The target is the autoproteolytic subunit of translesion error-prone DNA polymerase V, from Gammaproteobacteria.

Target sequence: MKLLTPDPSPAEVTIPLFLHRACCGFPSPASDYLEGKLDLNPHCAPHPAATFYLRAEGESMTGVGIFPGDLLVVDKSLIPRHSDVVIALLDGGFMVKTLQLKPRLRLRLLPANPAFAPIDPCMSLSLELFGVVTHVIGNPRQRDGHSAR

Starting minibinder: MSEEERQEVKKKAKQLFNAHIKAYDAVDTEEDLKEFREDARDFLRQIKSEVPELSKEEVREVIKAAHPSSLPITPKSKEMKKAMLELLDEVYDQ

The two are predicted to dock like this:
Amino acid sequence: MKLLTPDPSPAEVTIPLFLHRACCGFPSPASDYLEGKLDLNPHCAPHPAATFYLRAEGESMTGVGIFPGDLLVVDKSLIPRHSDVVIALLDGGFMVKTLQLKPRLRLRLLPANPAFAPIDPCMSLSLELFGVVTHVIGNPRQRDGHSAR
Amino acid sequence: MSEEERQEVKKKAKQLFNAHIKAYDAVDTEEDLKEFREDARDFLRQIKSEVPELSKEEVREVIKAAHPSSLPITPKSKEMKKAMLELLDEVYDQ
Repeated sequence: MKLLTPDPSPAEVTIPLFLHRACCGFPSPASDYLEGKLDLNPHCAPHPAATFYLRAEGESMTGVGIFPGDLLVVDKSLIPRHSDVVIALLDGGFMVKTLQLKPRLRLRLLPANPAFAPIDPCMSLSLELFGVVTHVIGNPRQRDGHSAR
Repeated sequence: MSEEERQEVKKKAKQLFNAHIKAYDAVDTEEDLKEFREDARDFLRQIKSEVPELSKEEVREVIKAAHPSSLPITPKSKEMKKAMLELLDEVYDQ
């Protein structure tokens, strides 16, 4: 898993944001009017010195919408909480999992795919909670075996 | 609570204290210390309520031992640890 860091001095890029939401099943009225602008850099990385980007690998988190090749935005300045999606460093290897802290501070790393088993890091030599995943950026053309193209 | 369970809870608490130190070290502004102090206070309250079997002194020793292995000792990491020790007194003396 390759760590990427934000540009420390990015050019401002504001792109139109529609005020109406697209309905996935039924069209919403008045969806064509532009009412605002968005720059994804400050939106996704409010703390750029504490932010990293990682590419997801494997299938263990597909149940929460994280697929192989997706770009993960990770913020090291956030305190990991129960049910956060986190980047963990376990015995020298990075992984993405759901953090379980209940009951009574019992820490487990949960997949979001029933084909994979939960991880109890008490059987490991080292664990560090590296950061919290705040955003997932996916490309729908690159999903479900289409990556070969 | 068995002694094995007690040691496991202490190890997990330590990892979460490490995460507090790491998070504070990763930011640049004084404004963030206030927010991180509040998060740490809430975590200490959670320990006190969810694991009352741990004494104040046991929690103190966990905080003293906490430091993320990937991080050198820095002024910010020392500052956060000092804040957590002060907050321990505030939370447990209530």

Every structure and binding effect described here was predicted by computation, not measured.

The first candidate carried Lys22Arg in the binder's first helix, where lysine formed a salt bridge with the target's Glu128 and lay against its Phe130. The predicted effect was negative, so the starting design remained the reference, the best so far. No reliable binding pose emerged. Arginine keeps the charge, so its bulkier tip may have been the difficulty.

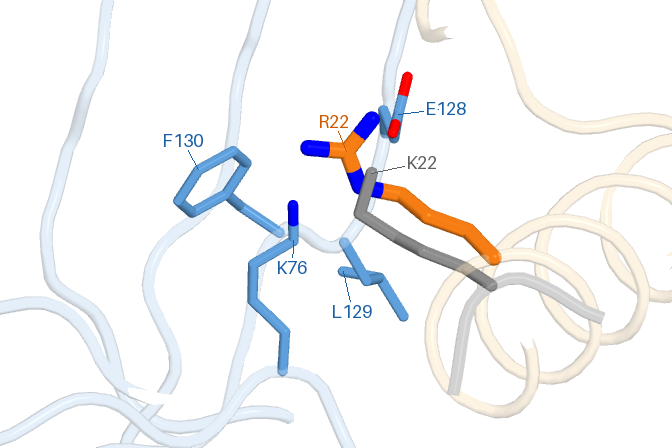
Lys22Arg overlaid on the reference pose, with the old side chain in gray, the new in orange, and target residues Lys76, Glu128, Leu129 and Phe130 in blue. Each close-up shows one of several predicted models, with close polar atoms joined by dashes; the text goes by what most predictions agree on, which may be fewer bonds.

In the second helix, Asp39Leu replaced a residue that touched the target's Ile79 and paired with its Arg81. A large predicted loss followed, and the binder could not be placed with confidence. This spot, beside a charged target residue, may prefer a polar side chain.

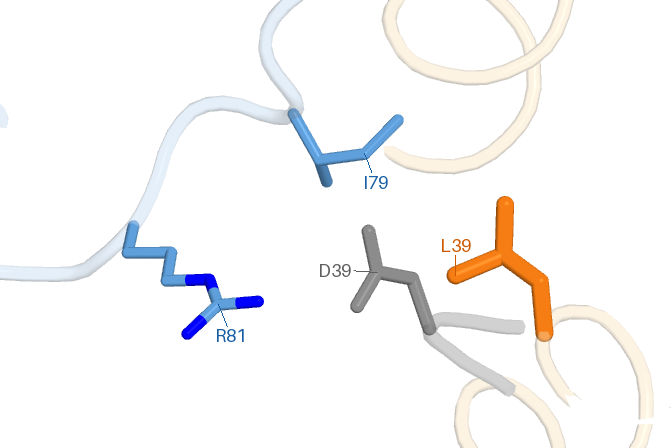
Asp39Leu overlaid on the reference pose, near target Ile79 and Arg81.

Phe36Ile changed a residue on the same helix that only grazed the target's Ser77. This candidate was expected to be a much weaker binder. Its pose was uncertain, and so slight an original contact does not explain the result.

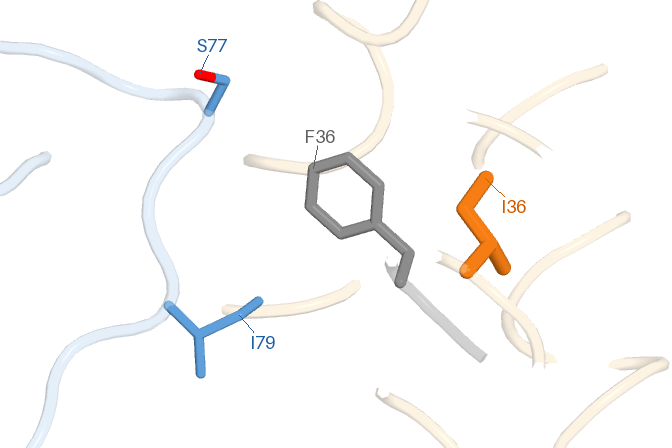
Phe36Ile overlaid on the reference pose, beside target Ser77 and Ile79.

Val9Gln and Phe43Leu came together. The first-helix valine brushed the target's Arg104, while the second-helix phenylalanine rested on its Leu105. The pair brought a predicted loss, with no dependable pose. Shrinking a hydrophobic contact may have hurt, but neither replacement was tried alone.

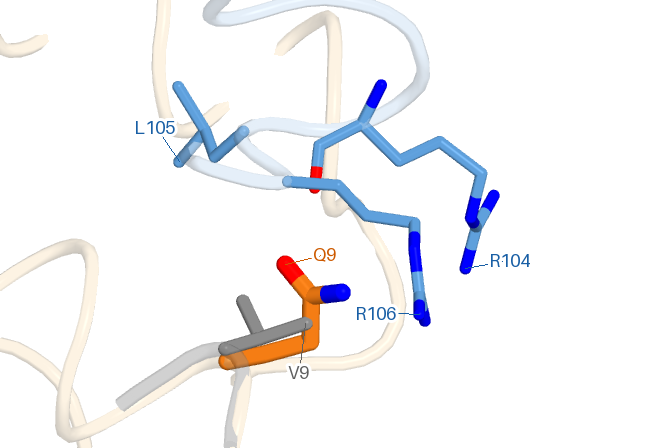
Val9Gln overlaid on the reference pose, near target Arg104, Leu105 and Arg106.

Leu16Val shortened a first-helix side chain that leaned on the target's Leu101. Predicted binding was essentially unchanged, and the reference stood. Valine still reached Leu101, suggesting that a smaller hydrophobic group sufficed, and the binder's Glu50 gained a hydrogen bond to the backbone of target Arg104.

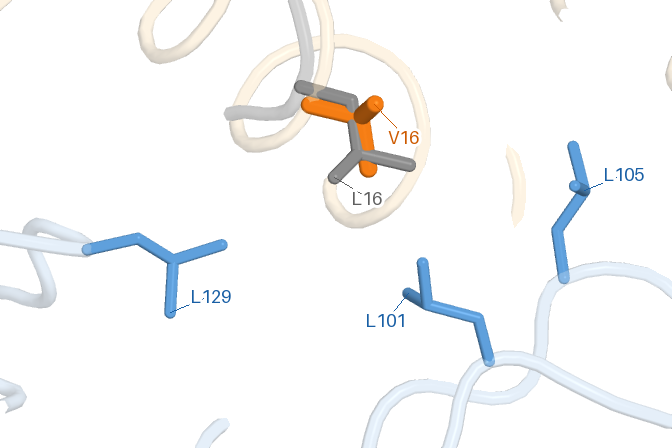
Leu16Val with target Leu101, Leu105 and Leu129.

The next candidate combined Glu8Lys and Val9Asn. The glutamate sat near a like charge, the target's Asp120, and the valine skimmed its Arg104. The predicted effect was strongly negative, and no trustworthy pose was found. Any relief of charge repulsion was apparently outweighed, perhaps because asparagine suits helices poorly, though the two effects cannot be separated.

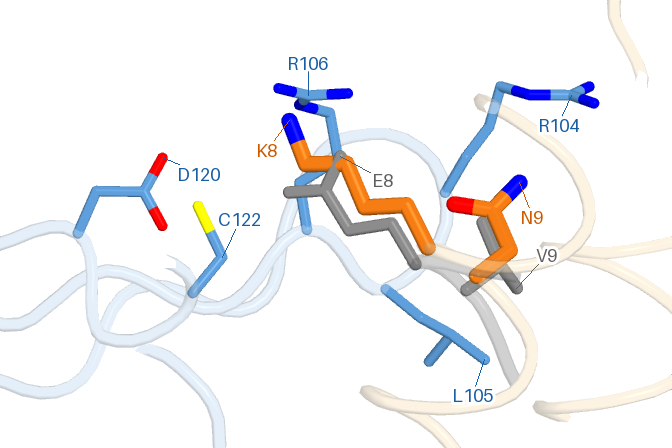
Glu8Lys and Val9Asn overlaid on the reference pose, near target Arg104, Arg106 and Asp120.

Ala19Ile was paired with Ser70Thr. The first-helix alanine nestled against the target's Pro80, while the loop serine hydrogen-bonded to its Glu128 through both backbone and side chain. The predicted loss was large, leaving the pose unresolved. Both replacements add branched bulk, and either might have crowded a close fit.

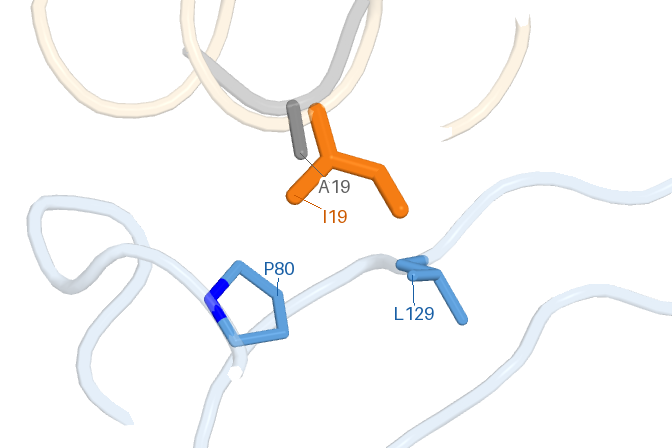
Ala19Ile overlaid on the reference pose, beside target Pro80 and Leu129.

Phe36Lys and Asp39Gln jointly altered the phenylalanine near the target's Ser77 and the aspartate contacting its Ile79 and Arg81. With a large predicted gain, this candidate became the reference. Lys36 hydrogen-bonded to the Ser77 backbone, Gln39 touched Ile79 without the old salt bridge, and the binder's Lys22 now met target Lys76. Long polar side chains plausibly suit this target loop, although neither replacement can take the credit alone.

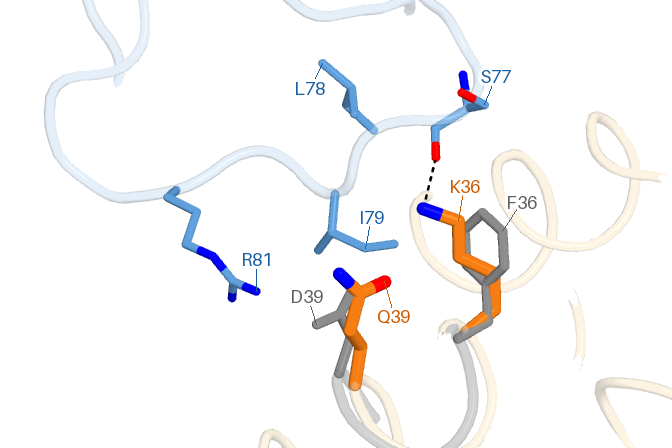
Asp39Gln and Phe36Lys with target Ser77, Leu78, Ile79 and Arg81.

On that background, Ser69Ala removed a hydroxyl from a loop residue whose backbone and side chain both hydrogen-bonded to the target's Glu128. The predicted effect was positive, and alanine was carried forward. The backbone bond survived and the binder's Pro68 settled against Glu128, while its Lys12 lost contact with target Arg106. The hydroxyl's bond may not have repaid the cost of shedding water.

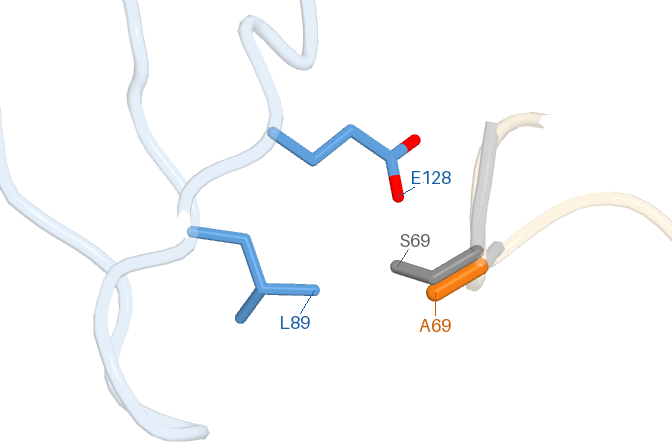
Ser69Ala with target Leu89 and Glu128.

Gln15Asn and Glu53Tyr changed a first-helix residue lying on the target's Leu127 and a loop residue salt-bridged to its Arg104. The result was expected to be a weaker binder and was set aside. Asn15 still touched Leu127, but Tyr53 found no steady partner. The binder's Glu50 also lost contacts with target Pro103 and Arg104, as did its Val9 with target Leu105. Losing the salt bridge may have loosened this region, though Asn15 could share the blame.

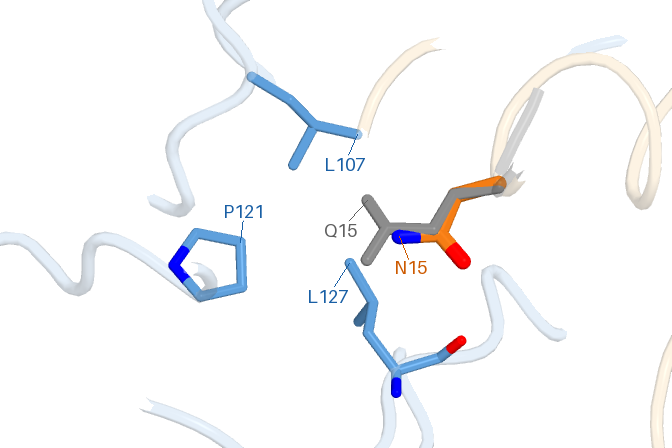
Gln15Asn with target Leu107, Pro121 and Leu127.

Gln39Val replaced the glutamine resting against the target's Ile79. It produced a large predicted loss, so glutamine stayed. The binder adopted a different pose, with Val39 on target Leu105. As with leucine earlier, a purely hydrophobic side chain seemed ill suited to this position.

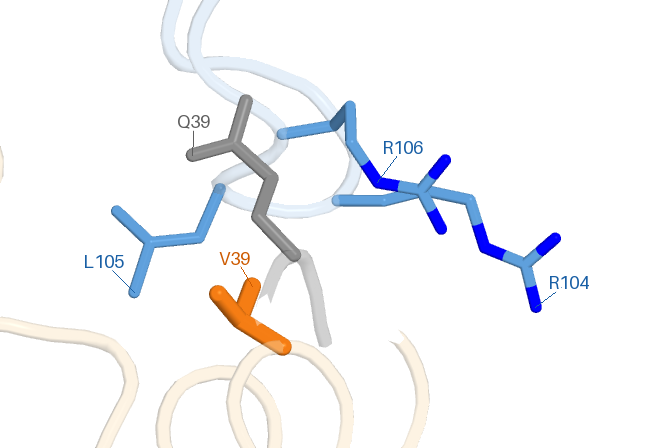
Gln39Val with target Arg104, Leu105 and Arg106, the reference binder overlaid on the new pose.

Gln15Ile changed the glutamine that lay on the target's Leu127. This candidate was expected to be a stronger binder and took over as the reference. Ile15 reached target Pro121 and Leu129 as well as Leu127, probably a better match for that nonpolar patch than an amide. The binder's Lys11 gained a hydrogen bond to the Pro121 backbone and its Lys12 pressed against the same proline, although its Val9 left target Leu105.

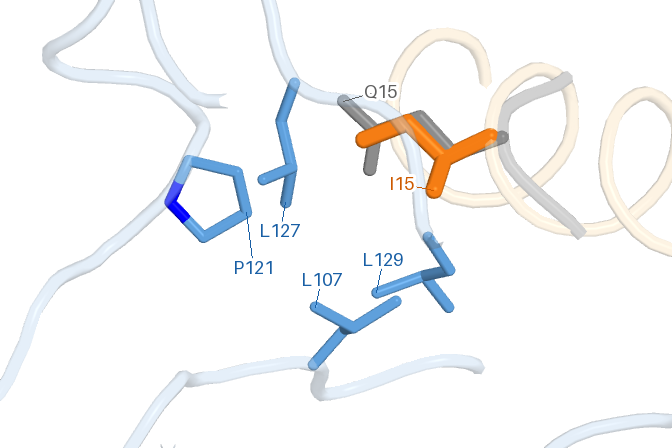
Gln15Ile with target Leu107, Pro121, Leu127 and Leu129.

Ala69Lys added a positive charge where the binder's backbone hydrogen-bonded to the target's Glu128. The predicted effect was neutral, and alanine stayed. The backbone bond persisted and the binder's Val9 regained target Leu105, but lysine formed no salt bridge, which may be why it added nothing.

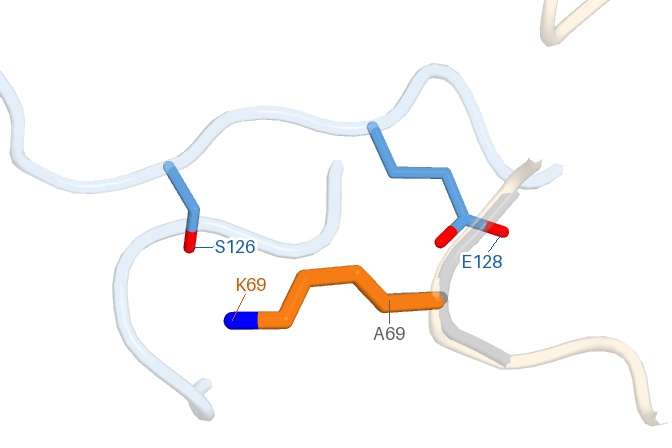
Ala69Lys with target Ser126 and Glu128.

Lys12Glu reversed a charge in the first helix. The lysine touched the target's Leu105, Leu107, Pro121 and Cys122, hydrogen-bonded to the Leu107 backbone and paired with its Asp120. Predicted binding hardly moved, leaving the reference in place. Glu12 kept the Leu107 and Pro121 contacts and formed a salt bridge with target Arg106, as did the binder's Glu5 and Glu8. These pairings may have offset the loss of Asp120 and of contacts made by the binder's Lys11 and Glu50.

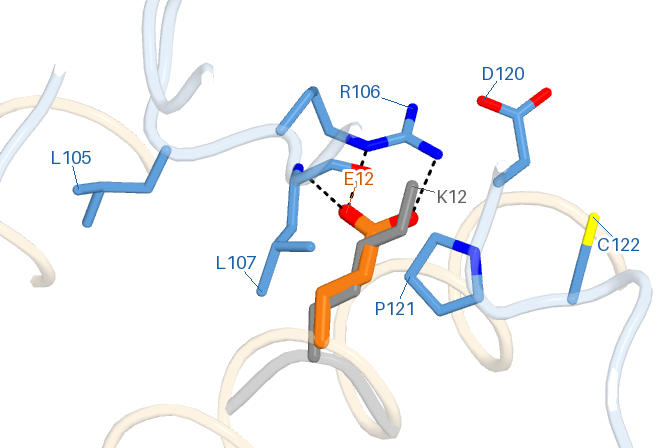
Lys12Glu with target Arg106, Leu107, Asp120 and Pro121.

Glu8Arg and Lys12Ala changed that same lysine along with a glutamate that now touched the target's Cys122. There was no clear predicted gain or loss, and neither was kept. Ala12 retained only target Leu107, while Arg8 took over the salt bridge to target Asp120, close to the like charge of its Arg106. Relocating the bridge may have compensated for the reduced packing at position 12.

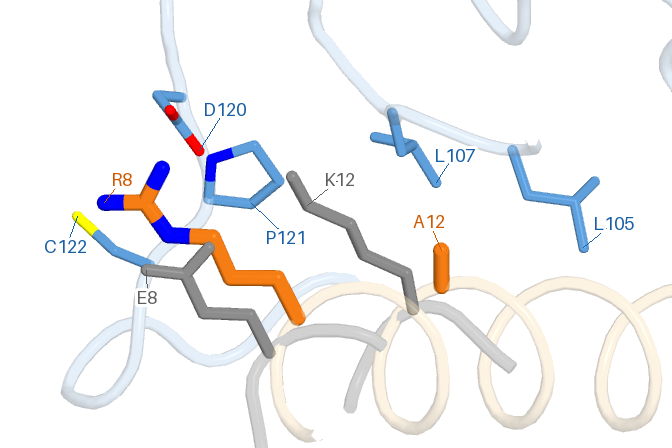
Lys12Ala and Glu8Arg with target Leu107, Asp120, Pro121 and Cys122.

Ala69Tyr put an aromatic ring on the loop residue whose backbone bonded to the target's Glu128. Binding was expected to be about the same, so the reference held. Tyrosine kept that bond, touched target Leu89 and Ser126, and hydrogen-bonded to the latter. The contacts do not explain why these additions brought no benefit.

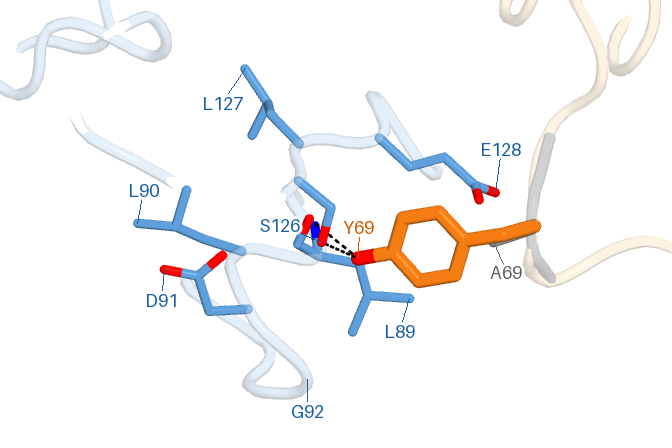
Ala69Tyr with target Leu89, Ser126 and Glu128.

Lys12Met removed the charge from the side chain that paired with the target's Asp120 and lay along its Leu105, Leu107, Pro121 and Cys122. The predicted effect was negligible, and lysine remained. Methionine lost the polar bonds but still met both leucines and the proline, suggesting that hydrophobic packing could stand in for them.

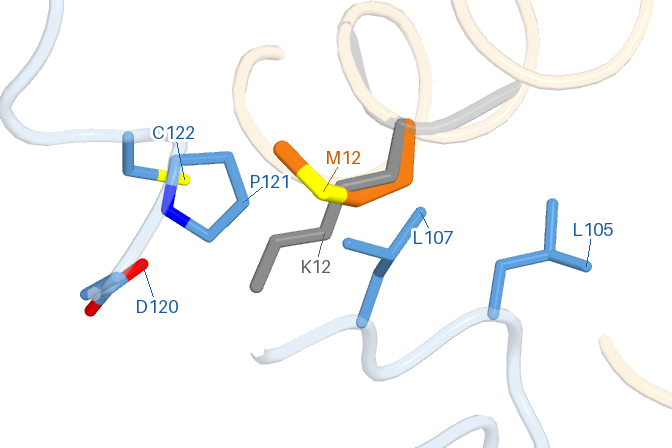
Lys12Met with target Leu105, Leu107, Asp120 and Pro121.

The best candidate overall combined Gln15Ile, Phe36Lys, Asp39Gln and Ser69Ala. It had a confidently modelled interface and was expected to be a much stronger binder than the starting design.

Its sequence: MSEEERQEVKKKAKILFNAHIKAYDAVDTEEDLKEKREQARDFLRQIKSEVPELSKEEVREVIKAAHPASLPITPKSKEMKKAMLELLDEVYDQ

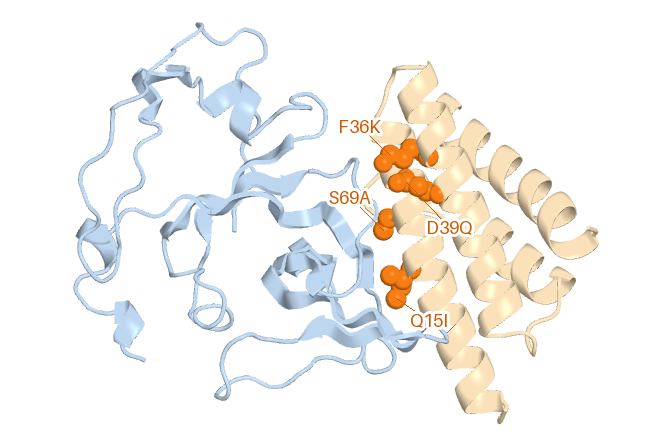
The whole final complex, with the target in pale blue, the binder in pale orange and the side chains that differ from the start as orange spheres.

Against this target, the predictions favor a first helix with a hydrophobic center: isoleucine at 15 for the target's Pro121, Leu127 and Leu129, leucine or valine at 16 for its Leu101, and probably a small residue at 19 for its Pro80. In the second helix, they favor lysine at 36 together with glutamine at 39, beside the target's Ser77 and Ile79. At the edges, they support keeping the binder's Lys22 and probably Ser70 for target Glu128, and more tentatively its Glu53 and Phe43 for target Arg104 and Leu105.

Binder position 69 appeared to work through its backbone, with alanine sufficient, and position 12 tolerated very different side chains despite its many contacts. The replacements to avoid, by these predictions, are leucine or valine at 39, isoleucine at 36 and arginine at 22. Amides at 9 and extra bulk at 19 or 70 also deserve caution, though their predicted losses came only in paired replacements.